Substitutions in a minibinder directed against a bacterial methyltransferase domain-containing protein

The target was a methyltransferase domain-containing protein from a Saprospiraceae bacterium.

Target sequence: MIGSKVTWWDRLLSHFKEVHLTTVEGSPNPTLQVSLVQNRFQLSTENAIYSFDDLYLNFGLAFKQLKLPPNDSKFLLLGLGLGSVPFILEREHDAHYHTTAVEVDEAVIMLAARFTFPRLTQRIEVIHADAEIFVKTNEGQYDLIVVDLFLDDIVPPYFETQVGMLRLKKLLSSEGLLLINRLYRNGSDKKRTTAFYENIFCKVFSNARFLDVGGNWILVAGNGVSDSVLR

Starting binder sequence: MENRPLDIVHGGELSRDEEGRPLYTLIVDFFDAETGELLVRIHIPSNDPEKARRIFRLARKELDFKDPNITVRIDMNEEQRRYFGV

Co-folded model of the target and the binder:
Amino acid sequence: MIGSKVTWWDRLLSHFKEVHLTTVEGSPNPTLQVSLVQNRFQLSTENAIYSFDDLYLNFGLAFKQLKLPPNDSKFLLLGLGLGSVPFILEREHDAHYHTTAVEVDEAVIMLAARFTFPRLTQRIEVIHADAEIFVKTNEGQYDLIVVDLFLDDIVPPYFETQVGMLRLKKLLSSEGLLLINRLYRNGSDKKRTTAFYENIFCKVFSNARFLDVGGNWILVAGNGVSDSVLR
Amino acid sequence: MENRPLDIVHGGELSRDEEGRPLYTLIVDFFDAETGELLVRIHIPSNDPEKARRIFRLARKELDFKDPNITVRIDMNEEQRRYFGV
């Protein structure tokens, strides 16, 4: 089985080079690869890194700057990746939520289950579903919503609309916190992300903020958070 | 501490969506091998039997690993099991 064994030698070599573990065909994602890099599991496509354990710095840096909900809060994760977000929350913040993760690609789900979930102690419910369909049909209330949705490096269009943002706002509890990962790497990304933030996100959420996490913005808002979601 | 292989159990319920089409739901559970506590539950519904069969095979392939701390179970109803040939 390709990538089913991680030897001591693999872990040592991973500090000097990327050690390939497995390749799986995604749907709708293109070919997915899991590698060992610096003794951490990395999930990638040809064009993007989806997850990298505690080195998934987009949310690692964001969570350090935020007041996180208390333990046992309800957490909705749209876009599971290899499970770096729950990994960081548990390992770096001792955060244990009632987590519902929505992921459309069954290959991504199985890779997260293989490489990340055995290293977690928090409770996770995973729903194999399209995120747009899930949020349109789900009646839940969540204290934390994280949107980490990319097909390769493209955001699904629904989550760039006013209708989509209003729907997410409805799913937030009275003290709910919303985080949205956006690309901010090059001129095109910056233009698209800035336009979305200014023309849509800020119009839906009066307390909208962003955190620049180097190559990405994490957009931040809350449903009942008055002035500060920052530490 | 028991080292457990992947378990396949009967019990998944064949339901129908709002349009009356069969809904093939695969449930994958992770239990703490020591305490028996449910840690992870994965819900994989599909109206497409070929897609459901492909997902079942993927689950068997990727989750046929050994971890001394985790028991993994795949839950499906009797009709789905016969369809998948397991």

All structures and outcomes below reflect how a computational model saw the interface, and none was measured in a laboratory.

Trial 1. The binder substitutions E37Q and E62R made predicted affinity fall sharply. In the starting design, E37 formed a salt bridge from a loop to target R123, while E62, in the first helix, paired with target R114 and lay against target M110. Glutamine removed one negative charge and arginine reversed the other, probably disrupting both pairs. The variant could not be placed reliably, and the starting design remained the incumbent.

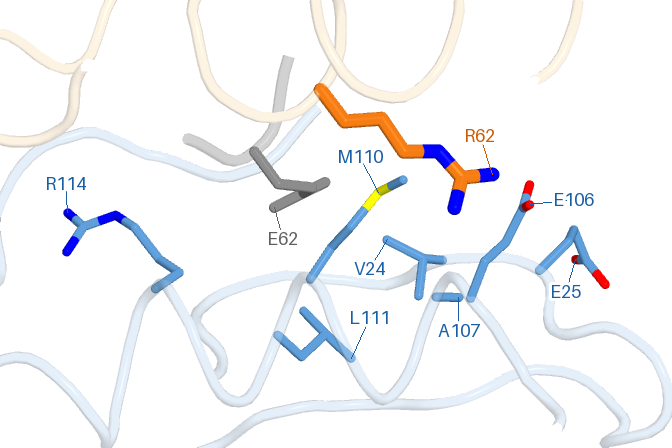
Binder E62R near target M110 and R114, with the old side chain in gray, the new one in orange and target residues in blue. The close-ups each come from a single predicted structure, whose polar contacts are dashed; the text goes by what most predictions agree on, which may be fewer bonds.

Trial 2. With I44A and D64N, predicted affinity increased, and the variant became the incumbent. At position 44, in the binder's third strand, alanine kept the contact that isoleucine had made with target H128. Binder I55 now also reached that histidine, possibly because the smaller side chain left room. Loop position 64 had no persistent target contact before or after, although neither substitution was tested alone.

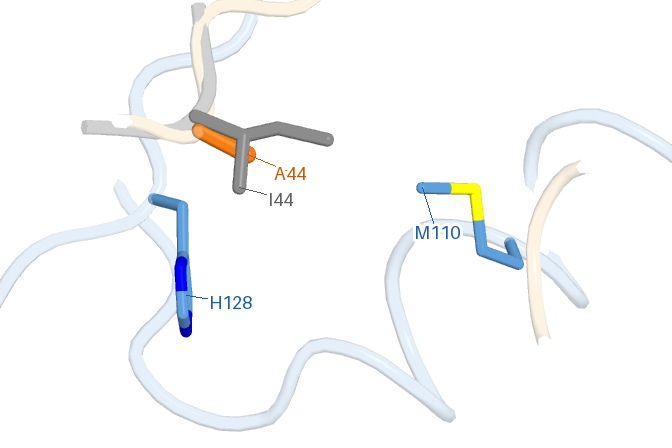
Binder I44A with target M110 and H128.

Trial 3. A variant carrying R41E and A59R ranked far worse and was discarded. Binder R41, in the third strand, had made backbone hydrogen bonds to target I124 and V126, and helix residue A59 had rested against target M110. No dependable arrangement emerged for the variant. Glutamate could in principle make the same backbone bonds, so crowding by arginine at 59 was a plausible cause, though the charge reversal at 41 may also have mattered.

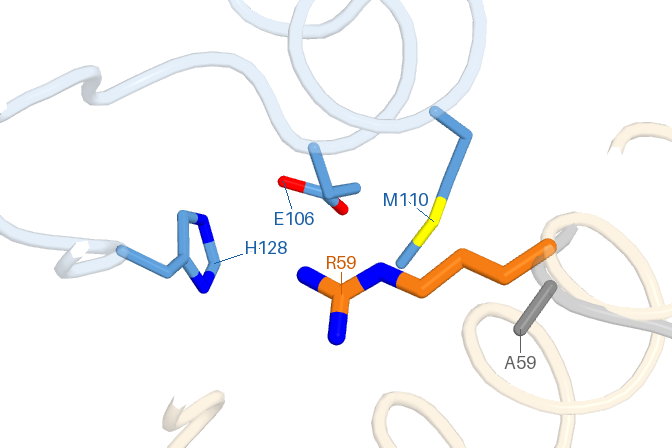
Binder A59R, overlaid on the earlier pose, with target E106, M110 and H128.

Trial 4. After L39F and L63I, predicted binding was much weaker, and the incumbent stood. In the third strand, F39 kept leucine's backbone bond to target I124 and added contacts with target F117 and P118. In the helix, I63 retained target M110 and R114 but lost A113. The binder shifted, and among other rearrangements its F30 left target F117 and P118 and met M110. The new ring may therefore have displaced existing packing.

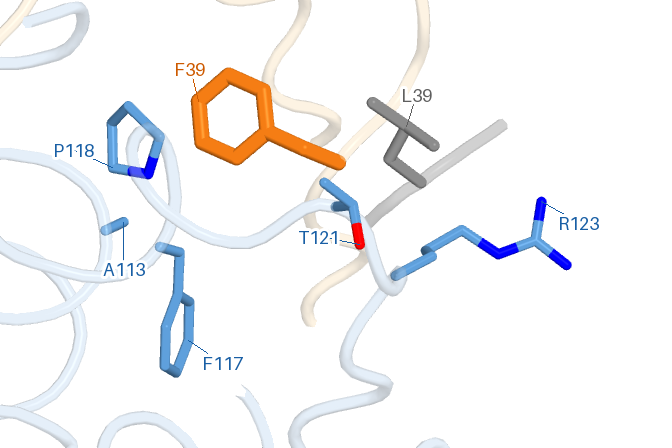
Binder L39F with target A113, F117, P118 and R123.

Trial 5. Combining A59H with N64E produced a large decrease in predicted affinity, and neither was kept. Binder A59 had touched target M110, whereas loop residue N64 had no regular partner. The new complex was too uncertain to interpret. Histidine, like arginine earlier, was much larger than alanine, again suggesting limited space at position 59.

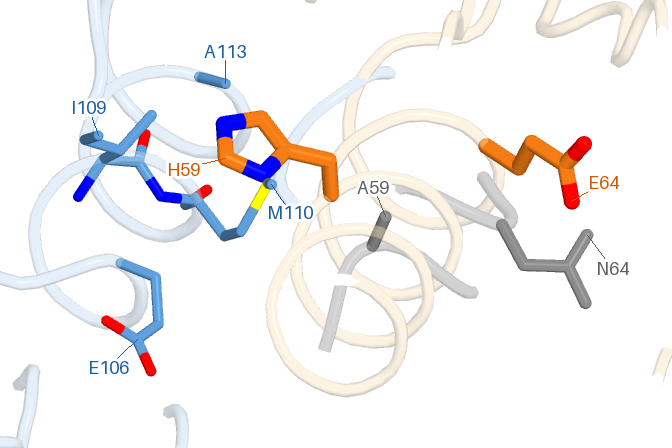
Binder A59H and N64E, overlaid on the earlier pose, with target I109, M110 and A113.

Trial 6. The design with R41K and D67Y was predicted to bind better and became the incumbent. K41 preserved the backbone bonds to target I124 and V126. Loop residue D67 had only grazed the target, whereas tyrosine settled against target K5, as aromatic rings often do along a lysine's aliphatic chain. Binder R4, L6 and F65 gained contacts with target T121, P118 and R114, respectively, while binder I55, L63 and I70 lost theirs with target H128, M110 and P118. Broader loop contact may have helped, but the tyrosine's contribution was not isolated.

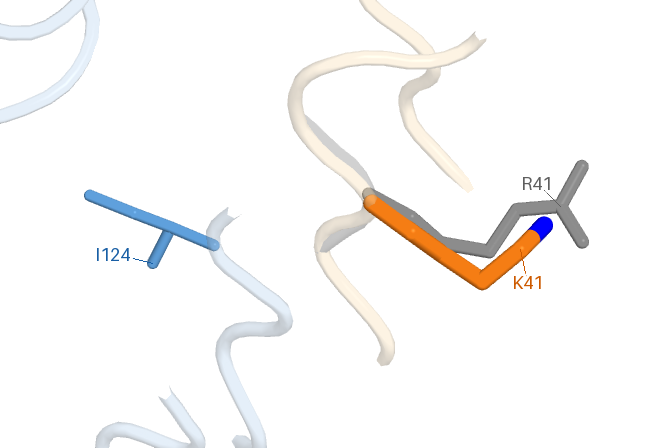
Binder R41K beside target I124.

Trial 7. I55E and E62Q together ranked far worse and were dropped. Both lay in the binder's first helix, where I55 had contacted target E106 and E62 had paired with target R114. The variant had no well-defined position on the target. Glutamate at 55 presumably brought two negative charges together, and neutral glutamine at 62 could not sustain a salt bridge.

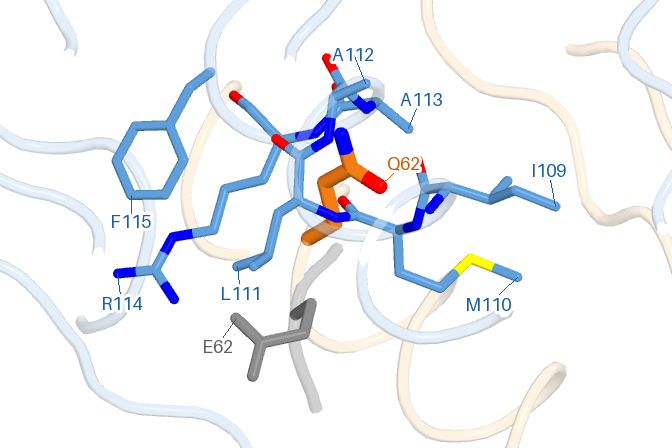
Binder E62Q, overlaid on the earlier pose, with target M110, L111 and R114.

Trial 8. When E2D, I55D and N64Y were introduced, predicted affinity fell steeply, leaving the incumbent unchanged. Binder loop residue E2 had lain against target R119, and binder N64 had only brushed target I2. Aspartate at 55 again put an acid where it might repel target E106, but with three substitutions and no trustworthy complex, the cause remained uncertain.

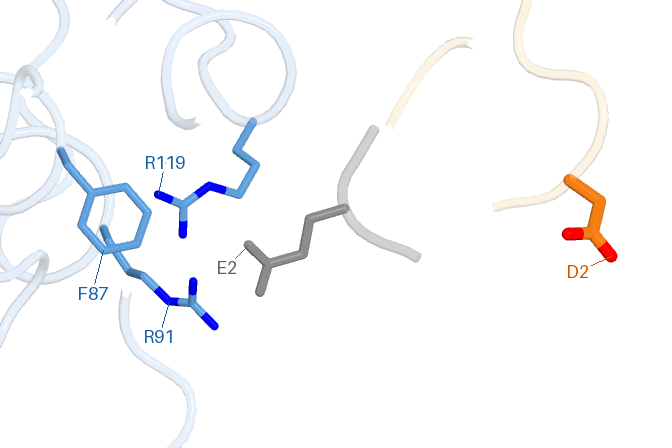
Binder E2D, overlaid on the earlier pose, with target F87, R91 and R119.

Trial 9. E62K with K66P gave much weaker predicted binding and was not adopted. No reliable contacts could be assigned to the variant. Lysine at 62 would have faced target R114 with a like charge in place of the salt bridge. Proline replaced a loop lysine that had touched target M1, and it may also have restricted the loop's backbone.

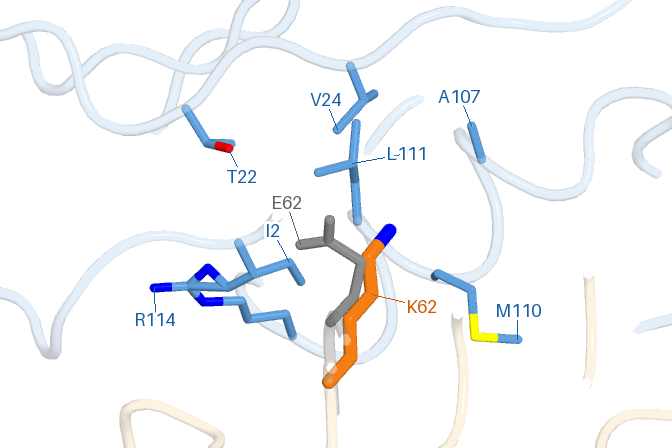
Binder E62K with target M110, L111 and R114.

Trial 10. The pair R4E and I55M was predicted to bind far worse and was set aside. Binder loop residue R4 had made a backbone hydrogen bond to target P118 and rested on target T121. Its charge was now reversed, while a longer, flexible methionine replaced the branched isoleucine next to target E106. The variant's placement was uncertain, and the earlier contacts offered no clear explanation.

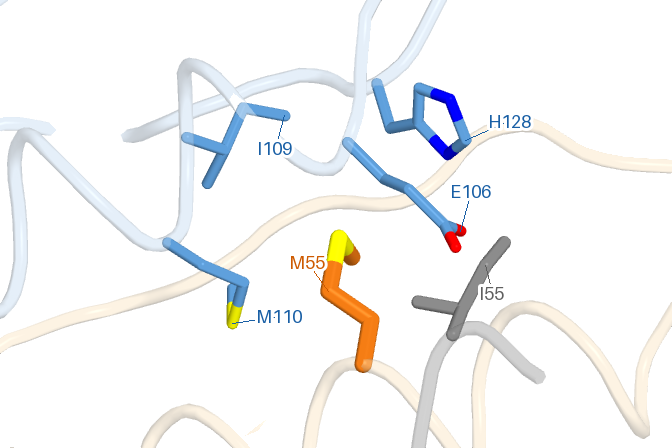
Binder I55M with target E106, I109, M110 and H128.

Trial 11. With L26I and L39I, predicted affinity decreased greatly, and the incumbent was retained. Binder L26, in the second strand, had scarcely reached target M110, and L39 had bonded through its backbone to target I124. No credible complex was obtained. Moving a side-chain branch closer to the backbone may have disturbed the binder's own packing, but the contacts did not explain so large an effect.

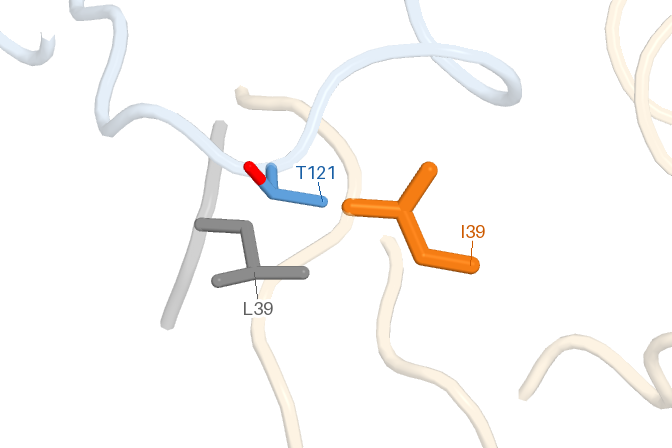
Binder L39I, overlaid on the earlier pose, with target T121.

Trial 12. The combination of N3I, I42E and I55Y ranked much worse and was rejected. Binder I42, in the third strand, had sat against the hydrophobic target residues I109 and V126, where burying a carboxylate would probably be costly. Tyrosine added bulk near target E106, and binder loop residue N3 had been only marginally involved. The variant adopted no convincing binding mode.

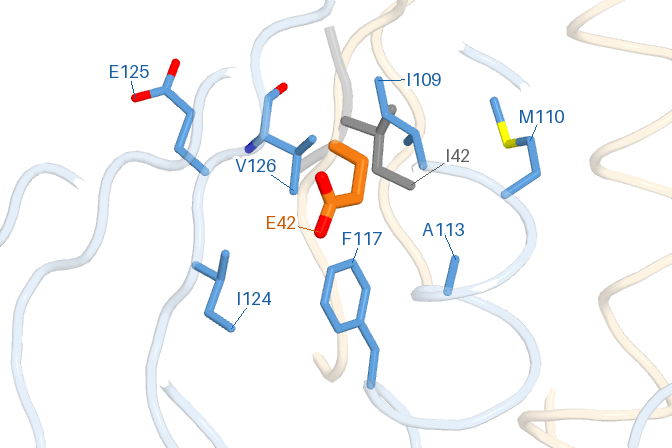
Binder I42E, overlaid on the earlier pose, with target I109, A113 and V126.

Trial 13. R4W and K51F caused a large fall in predicted affinity, and neither was carried forward. Binder R4 had engaged target P118 and T121, while helix residue K51 had only skimmed target H128. Both substitutions exchanged a flexible, positive side chain for an aromatic one. The variant could not be positioned with confidence, and the reason was unclear.

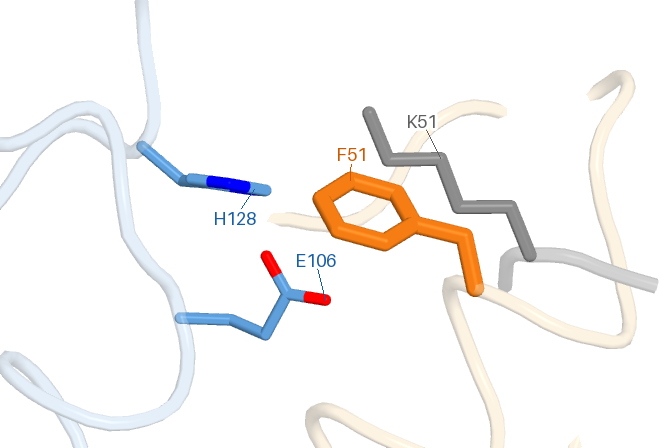
Binder K51F, overlaid on the earlier pose, with target E106 and H128.

Trial 14. Following P45N and E62D, predicted binding was far weaker, so the incumbent stayed. The variant's interface was poorly defined. Aspartate kept the charge of binder E62 but was one methylene shorter, perhaps too short to reach target R114 while covering target M110. Binder P45 had made little contact with target H128, although its rigidity may have supported the third strand.

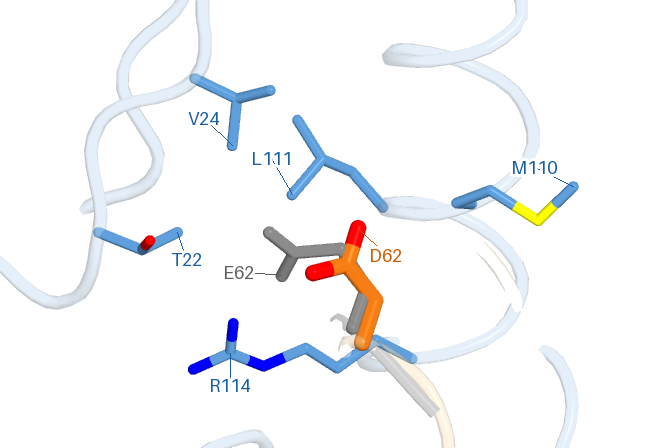
Binder E62D, overlaid on the earlier pose, with target M110, L111 and R114.

Trial 15. A design bearing I55Y and L58F was predicted to bind much worse and was discarded. These positions lay one turn apart on the binder helix, with I55 against target E106 and L58 against target E106, A107 and M110. Two aromatic rings may have been too bulky for this helix-to-helix contact, though there was no reliable structure in which to check.

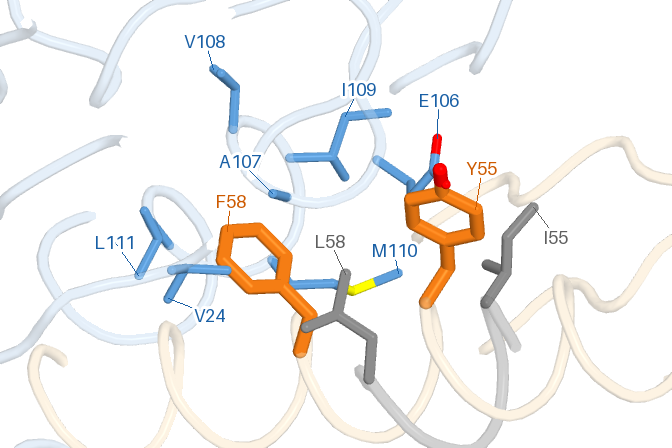
Binder L58F and I55Y, overlaid on the earlier pose, with target E106, A107 and M110.

Trial 16. With I42F and E62T, predicted affinity decreased sharply, and the incumbent was kept. F42 retained isoleucine's contacts with target I109 and V126 and also reached target M110 and H128. T62 touched target M110 and R114, but the salt bridge was gone. The added contacts apparently could not offset the lost charge pair, or the larger ring was itself a poor fit.

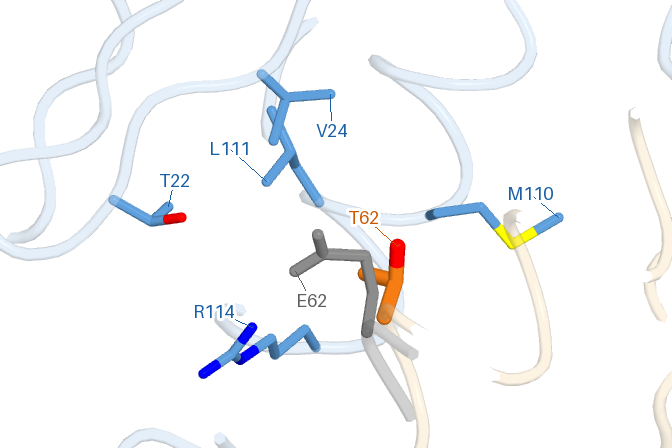
Binder E62T with target M110, L111 and R114.

Trial 17. V40F paired with I42V ranked far worse and was not retained. In the binder's third strand, V40 had met target F117, and I42 had met target I109 and V126. The variant's contacts were too doubtful to assign. Phenylalanine may have overfilled the first site, while valine may have left a gap at the second.

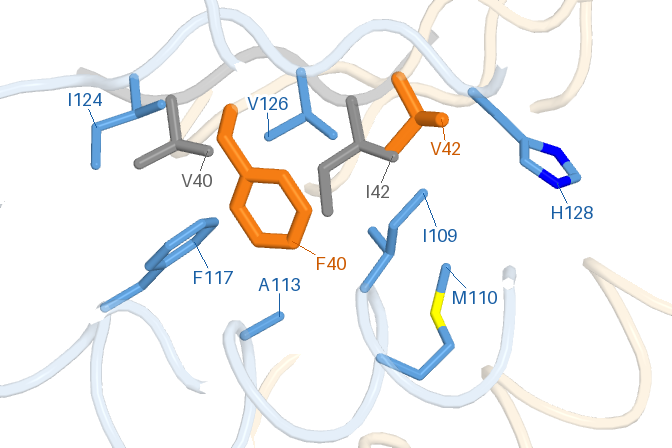
Binder I42V and V40F with target I109, F117, I124 and V126.

Trial 18. After L26V, K41R and H43T, predicted affinity rose, and the variant became the incumbent. V26 gave up leucine's marginal contact with target M110. In the third strand, R41 restored the starting residue and kept the backbone bonds to target I124 and V126, while T43 kept those to target V126 and H128. Threonine and valine both favor β-strands and may have steadied the binder's sheet, but the contacts themselves did not explain the gain.

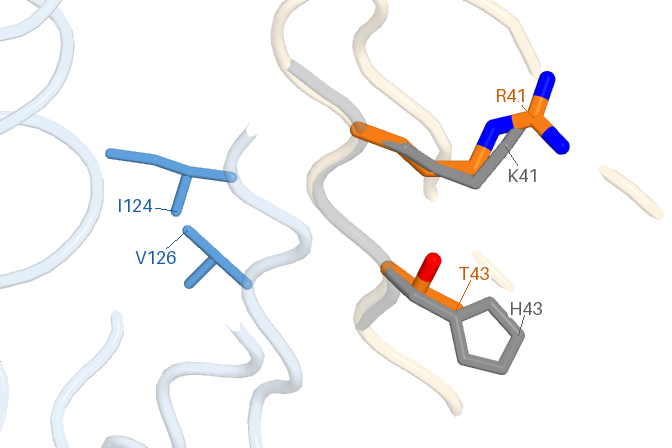
Binder H43T and K41R with target I124 and V126.

The design from trial 18 was the best overall. It carried L26V, H43T, I44A, D64N and D67Y, and its predicted binding was far stronger than that of the starting design.

Final binder sequence: MENRPLDIVHGGELSRDEEGRPLYTVIVDFFDAETGELLVRITAPSNDPEKARRIFRLARKELNFKYPNITVRIDMNEEQRRYFGV

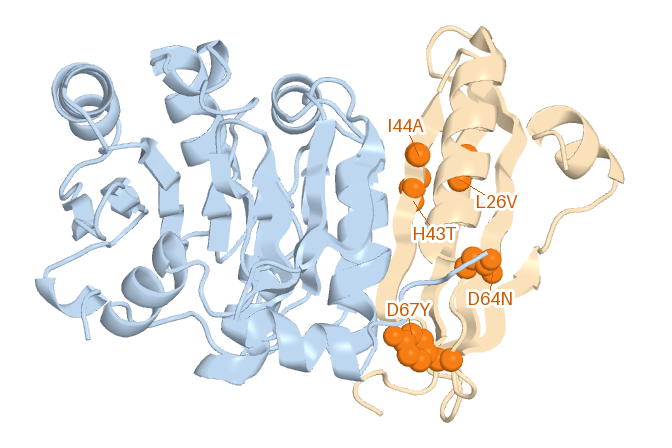
The final complex, with the target in pale blue, the binder in pale orange and side chains that differ from the start as orange spheres.

Overall, the predictions favored a binder that paired one strand with target residues 124 to 128 and laid a helix against the adjacent target helix. Binder positions 39, 41 and 43 supplied the backbone hydrogen bonds, with leucine preferred at 39, arginine or lysine at 41, and threonine at 43 in the best design. Alongside them, binder V40 met target F117, binder I42 met target I109 and V126, and a small alanine at 44 sufficed against target H128.

On the binder helix, the favored pattern was branched aliphatic residues at 55, 58 and 63, alanine at 59 opposite target M110, and glutamate at 62 to pair with target R114. Binder E37 provided a second salt bridge, to target R123. Aromatic residues were accommodated at binder positions 30 and 65, both against target P118, and at 67, where tyrosine contacted target S4 and K5 and hydrogen-bonded to the K5 backbone.

Because substitutions were always made together, individual preferences remained inferences. With that limit, the predictions argued against acids at binder positions 41, 42 and 55, added bulk at 39, 40, 42, 55, 58 and 59, and every tested replacement of binder R4 or E62, even aspartate at 62.